# Side-chain swaps in a nanobody modelled against GrpE

The starting design was a 117-residue nanobody (VHH) set against a largely helical patch of protein GrpE from the Patescibacteria group. All structures and binding outcomes here came from computed models of the complex, not from measurement. Residues are numbered sequentially along each chain, without an antibody numbering scheme.

Target sequence: MDDHQQDEEQPTEDDVRSEAEGGEMTSTVEQNLDYKDSYLRAVADYDNLKKEIVRLRGEYARYAAVEVVREFLPVYDNLKKALEHAPASDGCTKWTEGIGLIADQCGKVLAAAGVQAVDEVGMPFDPTVHEALMREKRDGAVTDTVVKVVEPGYRLHDRVLRPAKVIVAE

Starting nanobody: QVQLVESGGGLVQAGGSLRLSCAASGISFIFDYMAWYRQDPGKQRALVARIFEFGTVQYDDSVKGRFTISRDNAKNTVHLQMNSLKPEDTAVYYCNAYDQDEGENYWGQGTQVTVSS

The predicted pose of the binder on its target:
Amino acid sequence: MDDHQQDEEQPTEDDVRSEAEGGEMTSTVEQNLDYKDSYLRAVADYDNLKKEIVRLRGEYARYAAVEVVREFLPVYDNLKKALEHAPASDGCTKWTEGIGLIADQCGKVLAAAGVQAVDEVGMPFDPTVHEALMREKRDGAVTDTVVKVVEPGYRLHDRVLRPAKVIVAE
Amino acid sequence: QVQLVESGGGLVQAGGSLRLSCAASGISFIFDYMAWYRQDPGKQRALVARIFEFGTVQYDDSVKGRFTISRDNAKNTVHLQMNSLKPEDTAVYYCNAYDQDEGENYWGQGTQVTVSS
């Protein structure tokens, strides 16, 4: 009688019925149905976990560079500022052209990684991507539009890495 | 073939404003930079302003704060907003575009800007 738990594998009609009605054969059938249900649940859970892992990997890939890019932005800003303050004399034009192309290559790398600049004027002020430094009256400017970008902002896909610092029309 | 066409030049009184425009045609790519140069009689062309594909700008010191360069990459156009014009700004202004892949510079025909006192 003890072999029923471990050594009995054969399904008979009595085995199928014994667990439903409380008999030994019914108990064996109910255990086999329980194992089948547990197996199907485990397979479903495994499939769901696989789908979740794929989704999570996609999210990590989209945002893996966020902190590196955020730390790089001041370097990129300083490179552009250095170029803007460089002498514009005839003897320096080739040097500043070359540095400008290098700065632009940094912009290309950022764009290829999915980074978008927030640097347009004439746009409505949007506090999710802009930080207003001050408001200014401007002839011909629509109230609550960006009239100057003091420091560009950046976003990676739908995540704002840094808001643009702007001046807004009063 | 690549052509650059300037517009917006003319005669203006000191303190006035002009907006120069330049449109590129005959291309299917975006220039690495576009620029405005000026040429005075008997002198070489001198850089006034340059703008790169991703928005870095350069200005000659004499025009900083008065001139603003901008571009539209989708249309391959460049503009120079010239404010607070001085008689010293009188020159022929040339549109320039650079393609780094071919190492080629392209030039427009020039547009005269004359600022009277």

CDR2 supplied most of the contacts. Its F52 rested on target G100, L101 and D104, while its E53 and F54 lay near target D104 and K108. Binder R50 touched target E97, and binder T56 and Q58 met target L83. In CDR1, D32 formed a salt bridge with target K108 and Y33 hydrogen-bonded to target E97. In CDR3, Y98 leaned on target L101. This design was the first lead, and every swap below was made in the binder.

## 1. T56S

T56, in CDR2, packed against target L83. According to the prediction, the T56S variant bound about as well as the starting design, which remained the lead. Serine only grazed target K80, L83 and A103, but binder F52 now reached L83, perhaps making up for the missing methyl group.

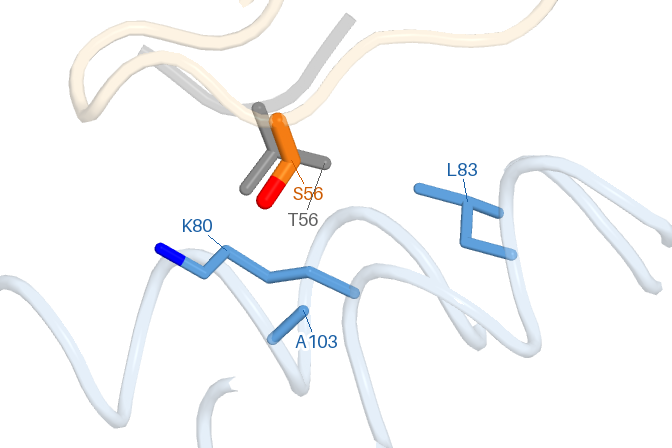
T56S beside target K80, L83 and A103, with the old side chain gray, the new one orange and target residues blue. Here and below, any dashes link polar atoms that lie close in one sampled model; the discussion ignores those that don't recur across predictions.

## 2. R50Y and F52I

In CDR2, R50 lay against target E97, and F52 covered target G100, L101 and D104. The predicted binding verdict was much worse, and both swaps were dropped. The variant could not be placed reliably on the target. Losing either a positive charge near E97 or a flat ring over G100 could have been responsible.

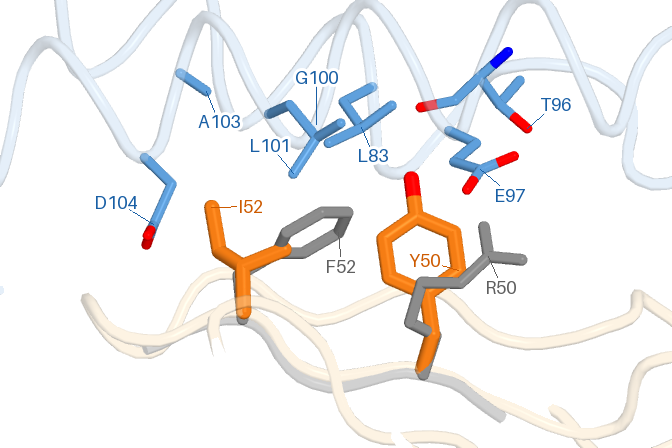
R50Y and F52I laid onto the earlier design's pose, with target residues including E97, G100 and L101.

## 3. Y59L

Y59, in CDR2, just brushed target A88. With Y59L, the target was expected to find the nanobody an essentially unchanged partner, so the lead stood. Leucine made no lasting contact, suggesting that the tyrosine had contributed little at this edge of the site.

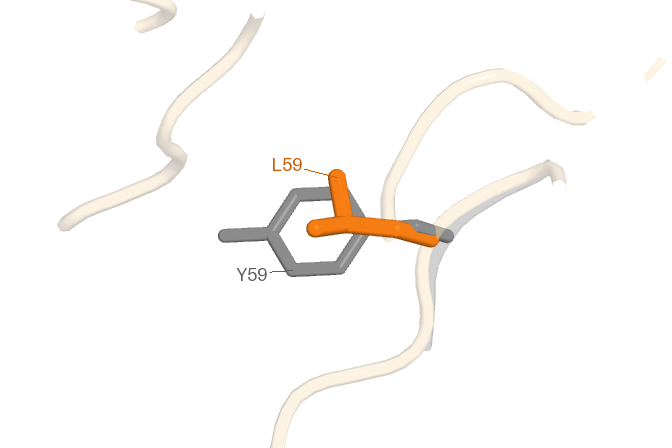
Y59L, with no target residue close enough to be drawn.

## 4. E53K and F54T

Both CDR2 residues made backbone hydrogen bonds with target D104. E53 also paired with target K108, despite lying near the like-charged D104, and F54 covered target D104, G107, K108 and A111. The prediction had this variant binding far worse than the current lead, and it was discarded. No dependable pose emerged. Lysine may have repelled K108, and the small, branched threonine may have covered too little of the helix.

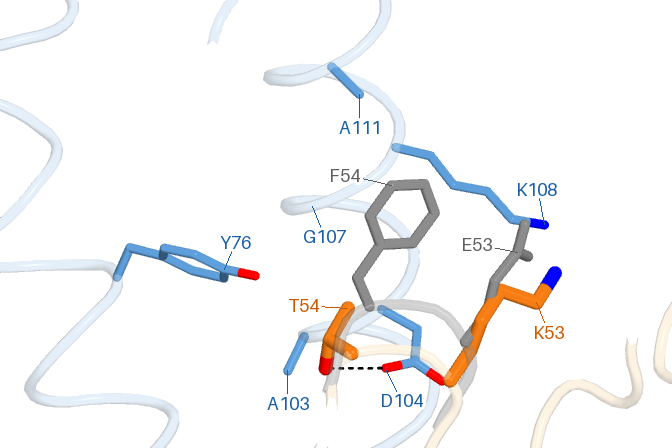
E53K and F54T near target residues including D104, G107 and K108.

## 5. Q58N and N105R

Q58, in CDR2, touched target L83 and T96 and hydrogen-bonded to the latter. N105, in CDR3, had no regular contact. Predicted binding improved, and this design became the lead. R105 formed a salt bridge with target E97. The shorter N58 only skimmed L83 and T96, while binder R50 gained a hydrogen bond to T96. The new charge pair was a plausible source of the gain, although neither swap was tested alone.

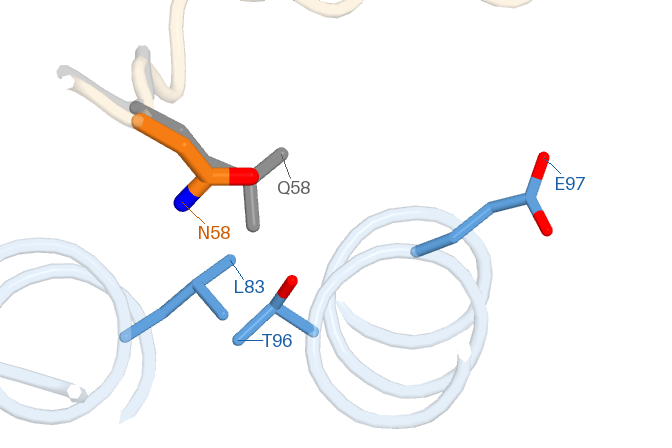
Q58N beside target L83, T96 and E97.

## 6. F52I and Y98I

F52 sat over target G100, L101 and D104, and Y98 of CDR3 also met L101. With both isoleucines in place, the target was predicted to find a far looser partner, and neither was kept. The model gave no trustworthy pose. Removing both rings probably left the nonpolar patch around L101 poorly covered.

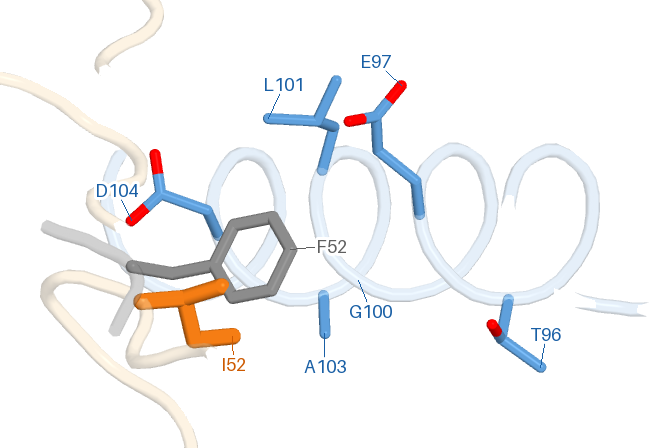
F52I near target residues including G100, L101 and D104.

## 7. F52M and Y59F

F52 spanned target G100, L101 and D104, whereas Y59 had only a glancing contact with target A88. According to the prediction, the variant bound worse than the current lead, which was retained. M52 packed against G100 alone, and F59 lightly touched target A86 and A88. Since position 59 had earlier tolerated leucine, the likelier cause was that a slender methionine could not cover as much helix as a ring.

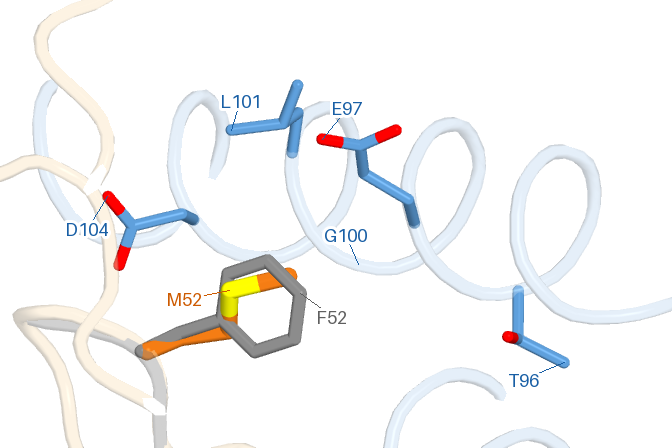
F52M near target residues including G100, L101 and D104.

## 8. D99S

D99, in CDR3, had no persistent contact with the target. The computed binding verdict was roughly steady, and the swap was not adopted. Serine likewise made no stable contact, so the charge at this position appeared to matter little.

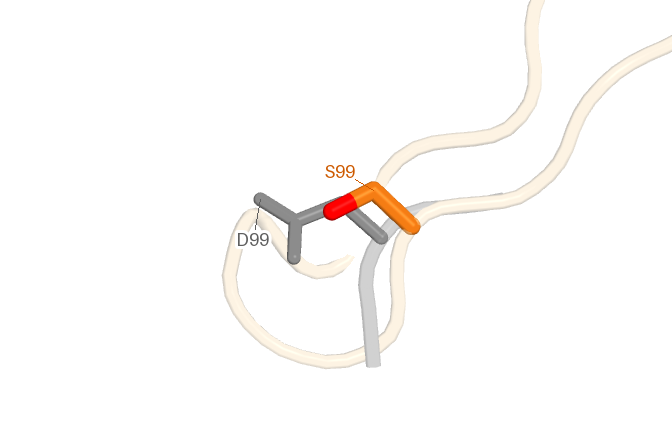
D99S, with no target residue near enough to be shown.

## 9. F52L and Y59W

Here too, F52 lay across target G100, L101 and D104, and Y59 grazed target A88. The swaps were expected to give the target a much looser partner, and the lead was unchanged. No convincing pose was found. Leucine may have lacked the broad face that position 52 seemed to need, though the bulky W59 could also have interfered.

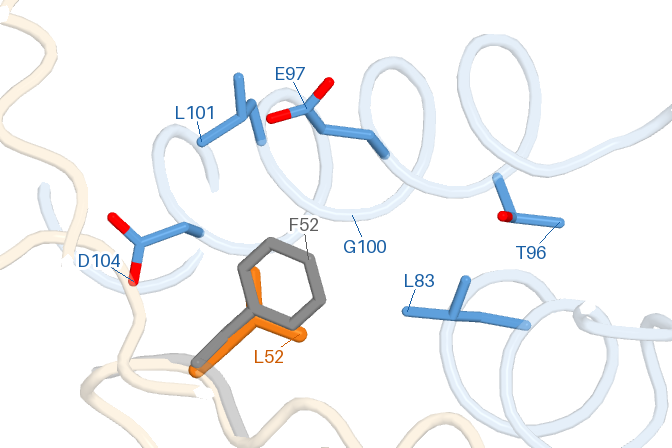
F52L near target residues including G100, L101 and D104.

## 10. Y33L and F52W

Y33, in CDR1, touched and hydrogen-bonded to target E97, while F52 contacted target G100, L101 and D104. The prediction had this variant binding better than the current lead, which it replaced.

W52 stretched across target T96, E97, G100 and L101 and hydrogen-bonded to the E97 backbone. L33 still touched E97 but lost the hydrogen bond. Nearby, binder L47 met target A88, and binder N58 bonded to the backbone of target A86. Binder R50 traded its T96 hydrogen bond and E97 contact for packing on T96, and binder D32 no longer lay close to the like-charged target D104.

Glycine leaves a helix surface open, so G100 probably suited tryptophan's broad ring. The smaller L33 may have made room for it, but their contributions were not separated.

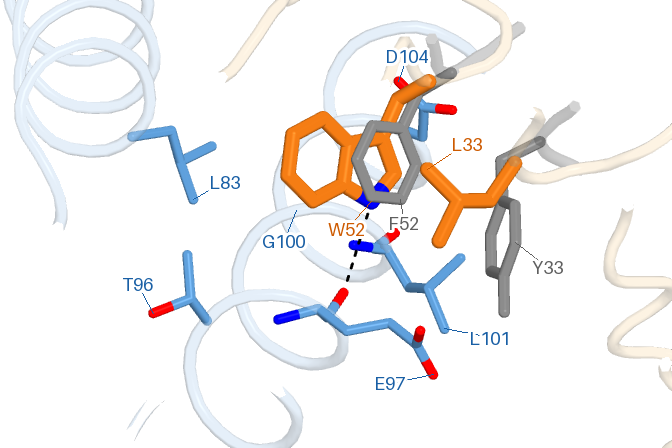
Y33L and F52W with target residues including T96, E97, G100 and L101.

## 11. F54L

F54, in CDR2, made a backbone hydrogen bond with target D104 and rested on target D104, G107 and K108. The modelled binding verdict was an improvement, and F54L was carried forward. Leucine kept the hydrogen bond and the packing on D104 and G107 but no longer lay against K108, and binder D32 lost its salt bridge to that lysine. These contacts did not explain the gain, although leucine may simply have fitted more comfortably beside G107.

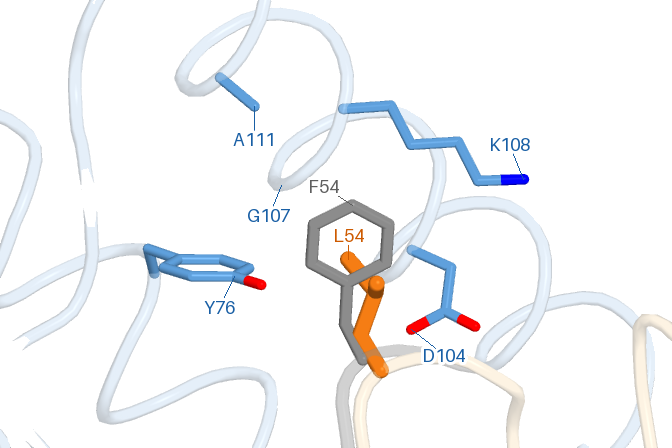
F54L near target residues including D104, G107 and K108.

## 12. L54V and R105I

L54 lay on target D104 and G107. R105 paired with target E97, though it was also near the positive target K94. With these swaps, the target was predicted to find a much looser partner, so both were rejected.

V54 retained its D104 contacts but lost G107, and I105 made no lasting contact. Binder Y98 also lost target L101. Binder R50 took up a salt bridge with E97 and binder W52 reached D104, apparently without compensating. Either valine's shorter reach or the loss of the arginine could have caused the decline.

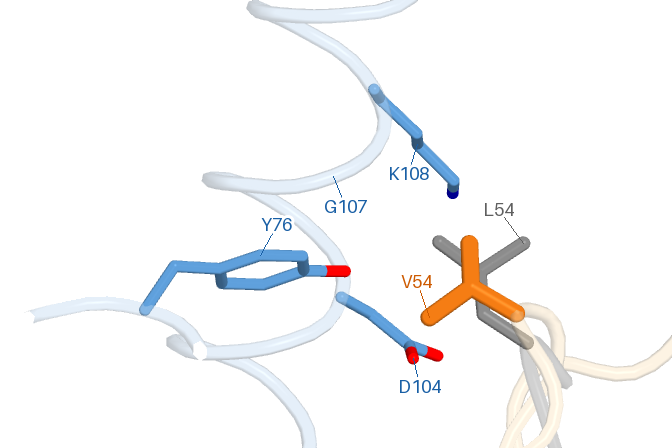
L54V near target Y76, D104, G107 and K108.

## 13. R50Y

In the current lead, R50 hydrogen-bonded to the backbone of target T93 and packed against target T96. According to the prediction, R50Y bound far worse, and arginine was kept. The variant had no reliable pose. This lone swap suggested that a rigid, neutral ring could not replace arginine's flexible reach and charge, and that R50Y may have hurt design 2 as well.

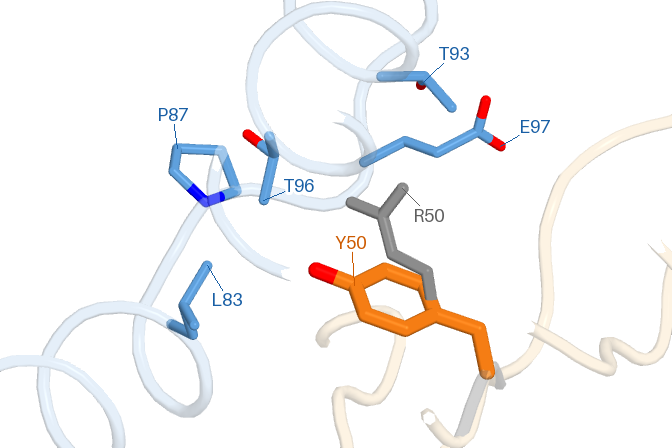
R50Y laid onto the earlier design's pose, with target residues including T93, T96 and E97.

## 14. R50G and T56D

R50 engaged target T93 and T96, while T56 rested against target K80 and L83. Predicted binding worsened sharply, and the lead stood. The model could not settle on a pose. Glycine removed the side chain that reached T93, and aspartate, though potentially able to pair with K80, put a charge beside the nonpolar L83. Either could have been costly.

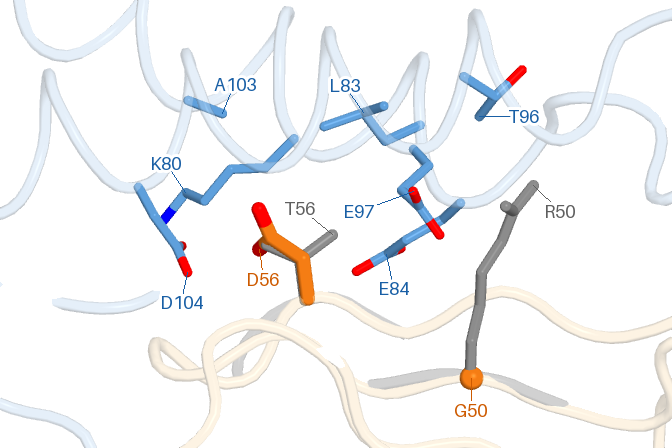
R50G and T56D laid onto the earlier design's pose, with target residues including K80, L83 and T96.

## 15. N58D and Y98F

N58 hydrogen-bonded to the backbone of target L83 and A86, and Y98 leaned on target L101. The target was expected to find this variant a far looser partner, and it was set aside. No credible pose was obtained. Unlike asparagine, aspartate cannot normally donate hydrogen bonds to backbone carbonyls, which offered a likely explanation. A role for the hydroxyl of Y98 could not be excluded.

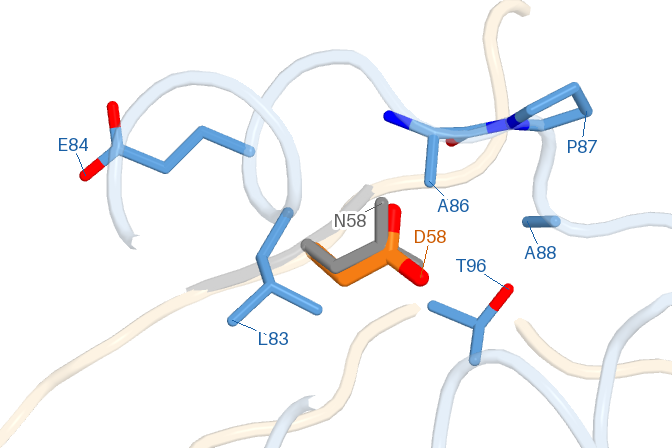
N58D laid onto the earlier design's pose, with target residues including L83 and A86.

## 16. L54I and V57L

In CDR2, L54 covered target D104 and G107, and V57 skimmed target L83 and E84. The prediction had the variant binding much worse than the current lead, and neither swap was retained. I54 kept its D104 contacts but touched target K108 instead of G107, while L57 remained peripheral. Binder E53 gained packing on K108, and binder W52 lost target T96. Branching close to the backbone at position 54 may have shifted the loop, though V57L could have contributed.

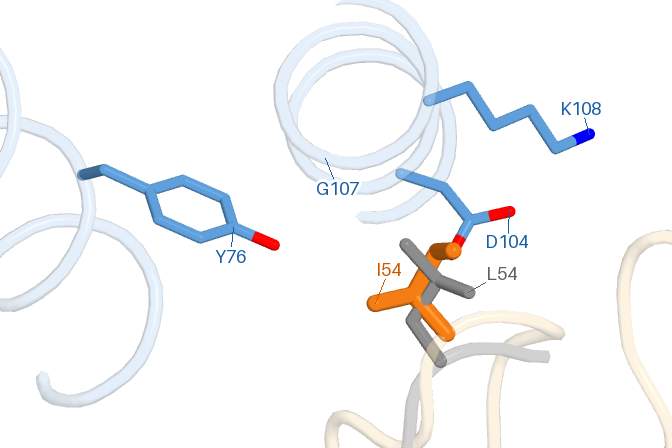
L54I near target Y76, D104, G107 and K108.

## 17. R50L

R50 reached the backbone of target T93 and lay along target T96. The computed binding verdict was far worse, and the swap was dropped. Leucine lost both contacts and only brushed target A88 and E97. As with tyrosine and glycine, the replacement probably lacked the long, charged, hydrogen-bonding side chain suited to this spot.

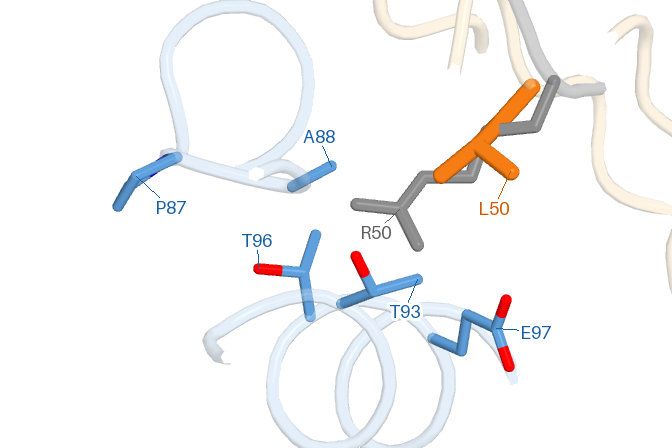
R50L near target residues including A88, T93, T96 and E97.

## The final design and what the target wants

The best design overall was design 11, carrying Y33L, F52W, F54L, Q58N and N105R. It was predicted to bind far better than the start, with a confidently modelled interface.

Final nanobody: QVQLVESGGGLVQAGGSLRLSCAASGISFIFDLMAWYRQDPGKQRALVARIWELGTVNYDDSVKGRFTISRDNAKNTVHLQMNSLKPEDTAVYYCNAYDQDEGERYWGQGTQVTVSS

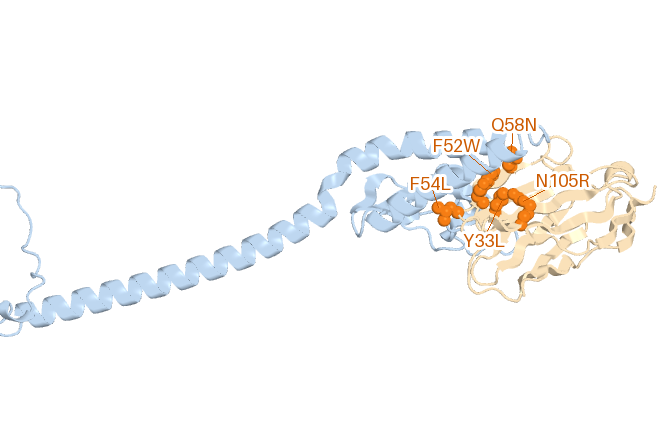
The whole final complex, with the target pale blue, the binder pale orange and side chains that differ from the start as orange spheres.

The predictions favored an interface carried by CDR2, with a broad aromatic residue at binder position 52 over target G100 and L101. Tryptophan, paired with L33, did best. They also favored arginine at 50, reaching the target T93 backbone, and leucine at 54, beside target G107. These positions were supported by binder N58, bonding to the backbone of target L83 and A86, and by binder E53 and R105, pairing with target K108 and E97 respectively. Binder Y98 and Q100 lay against target L101. Single swaps at binder positions 56, 59 and 99 made little difference.

The clearest change to avoid was replacing R50. The predictions also disfavored designs with a nonaromatic residue at 52, a β-branched residue (threonine, valine or isoleucine) at 54, lysine at 53, aspartate at 56 or 58, isoleucine at 105, or a replacement for Y98, although each of these was seen only alongside another swap.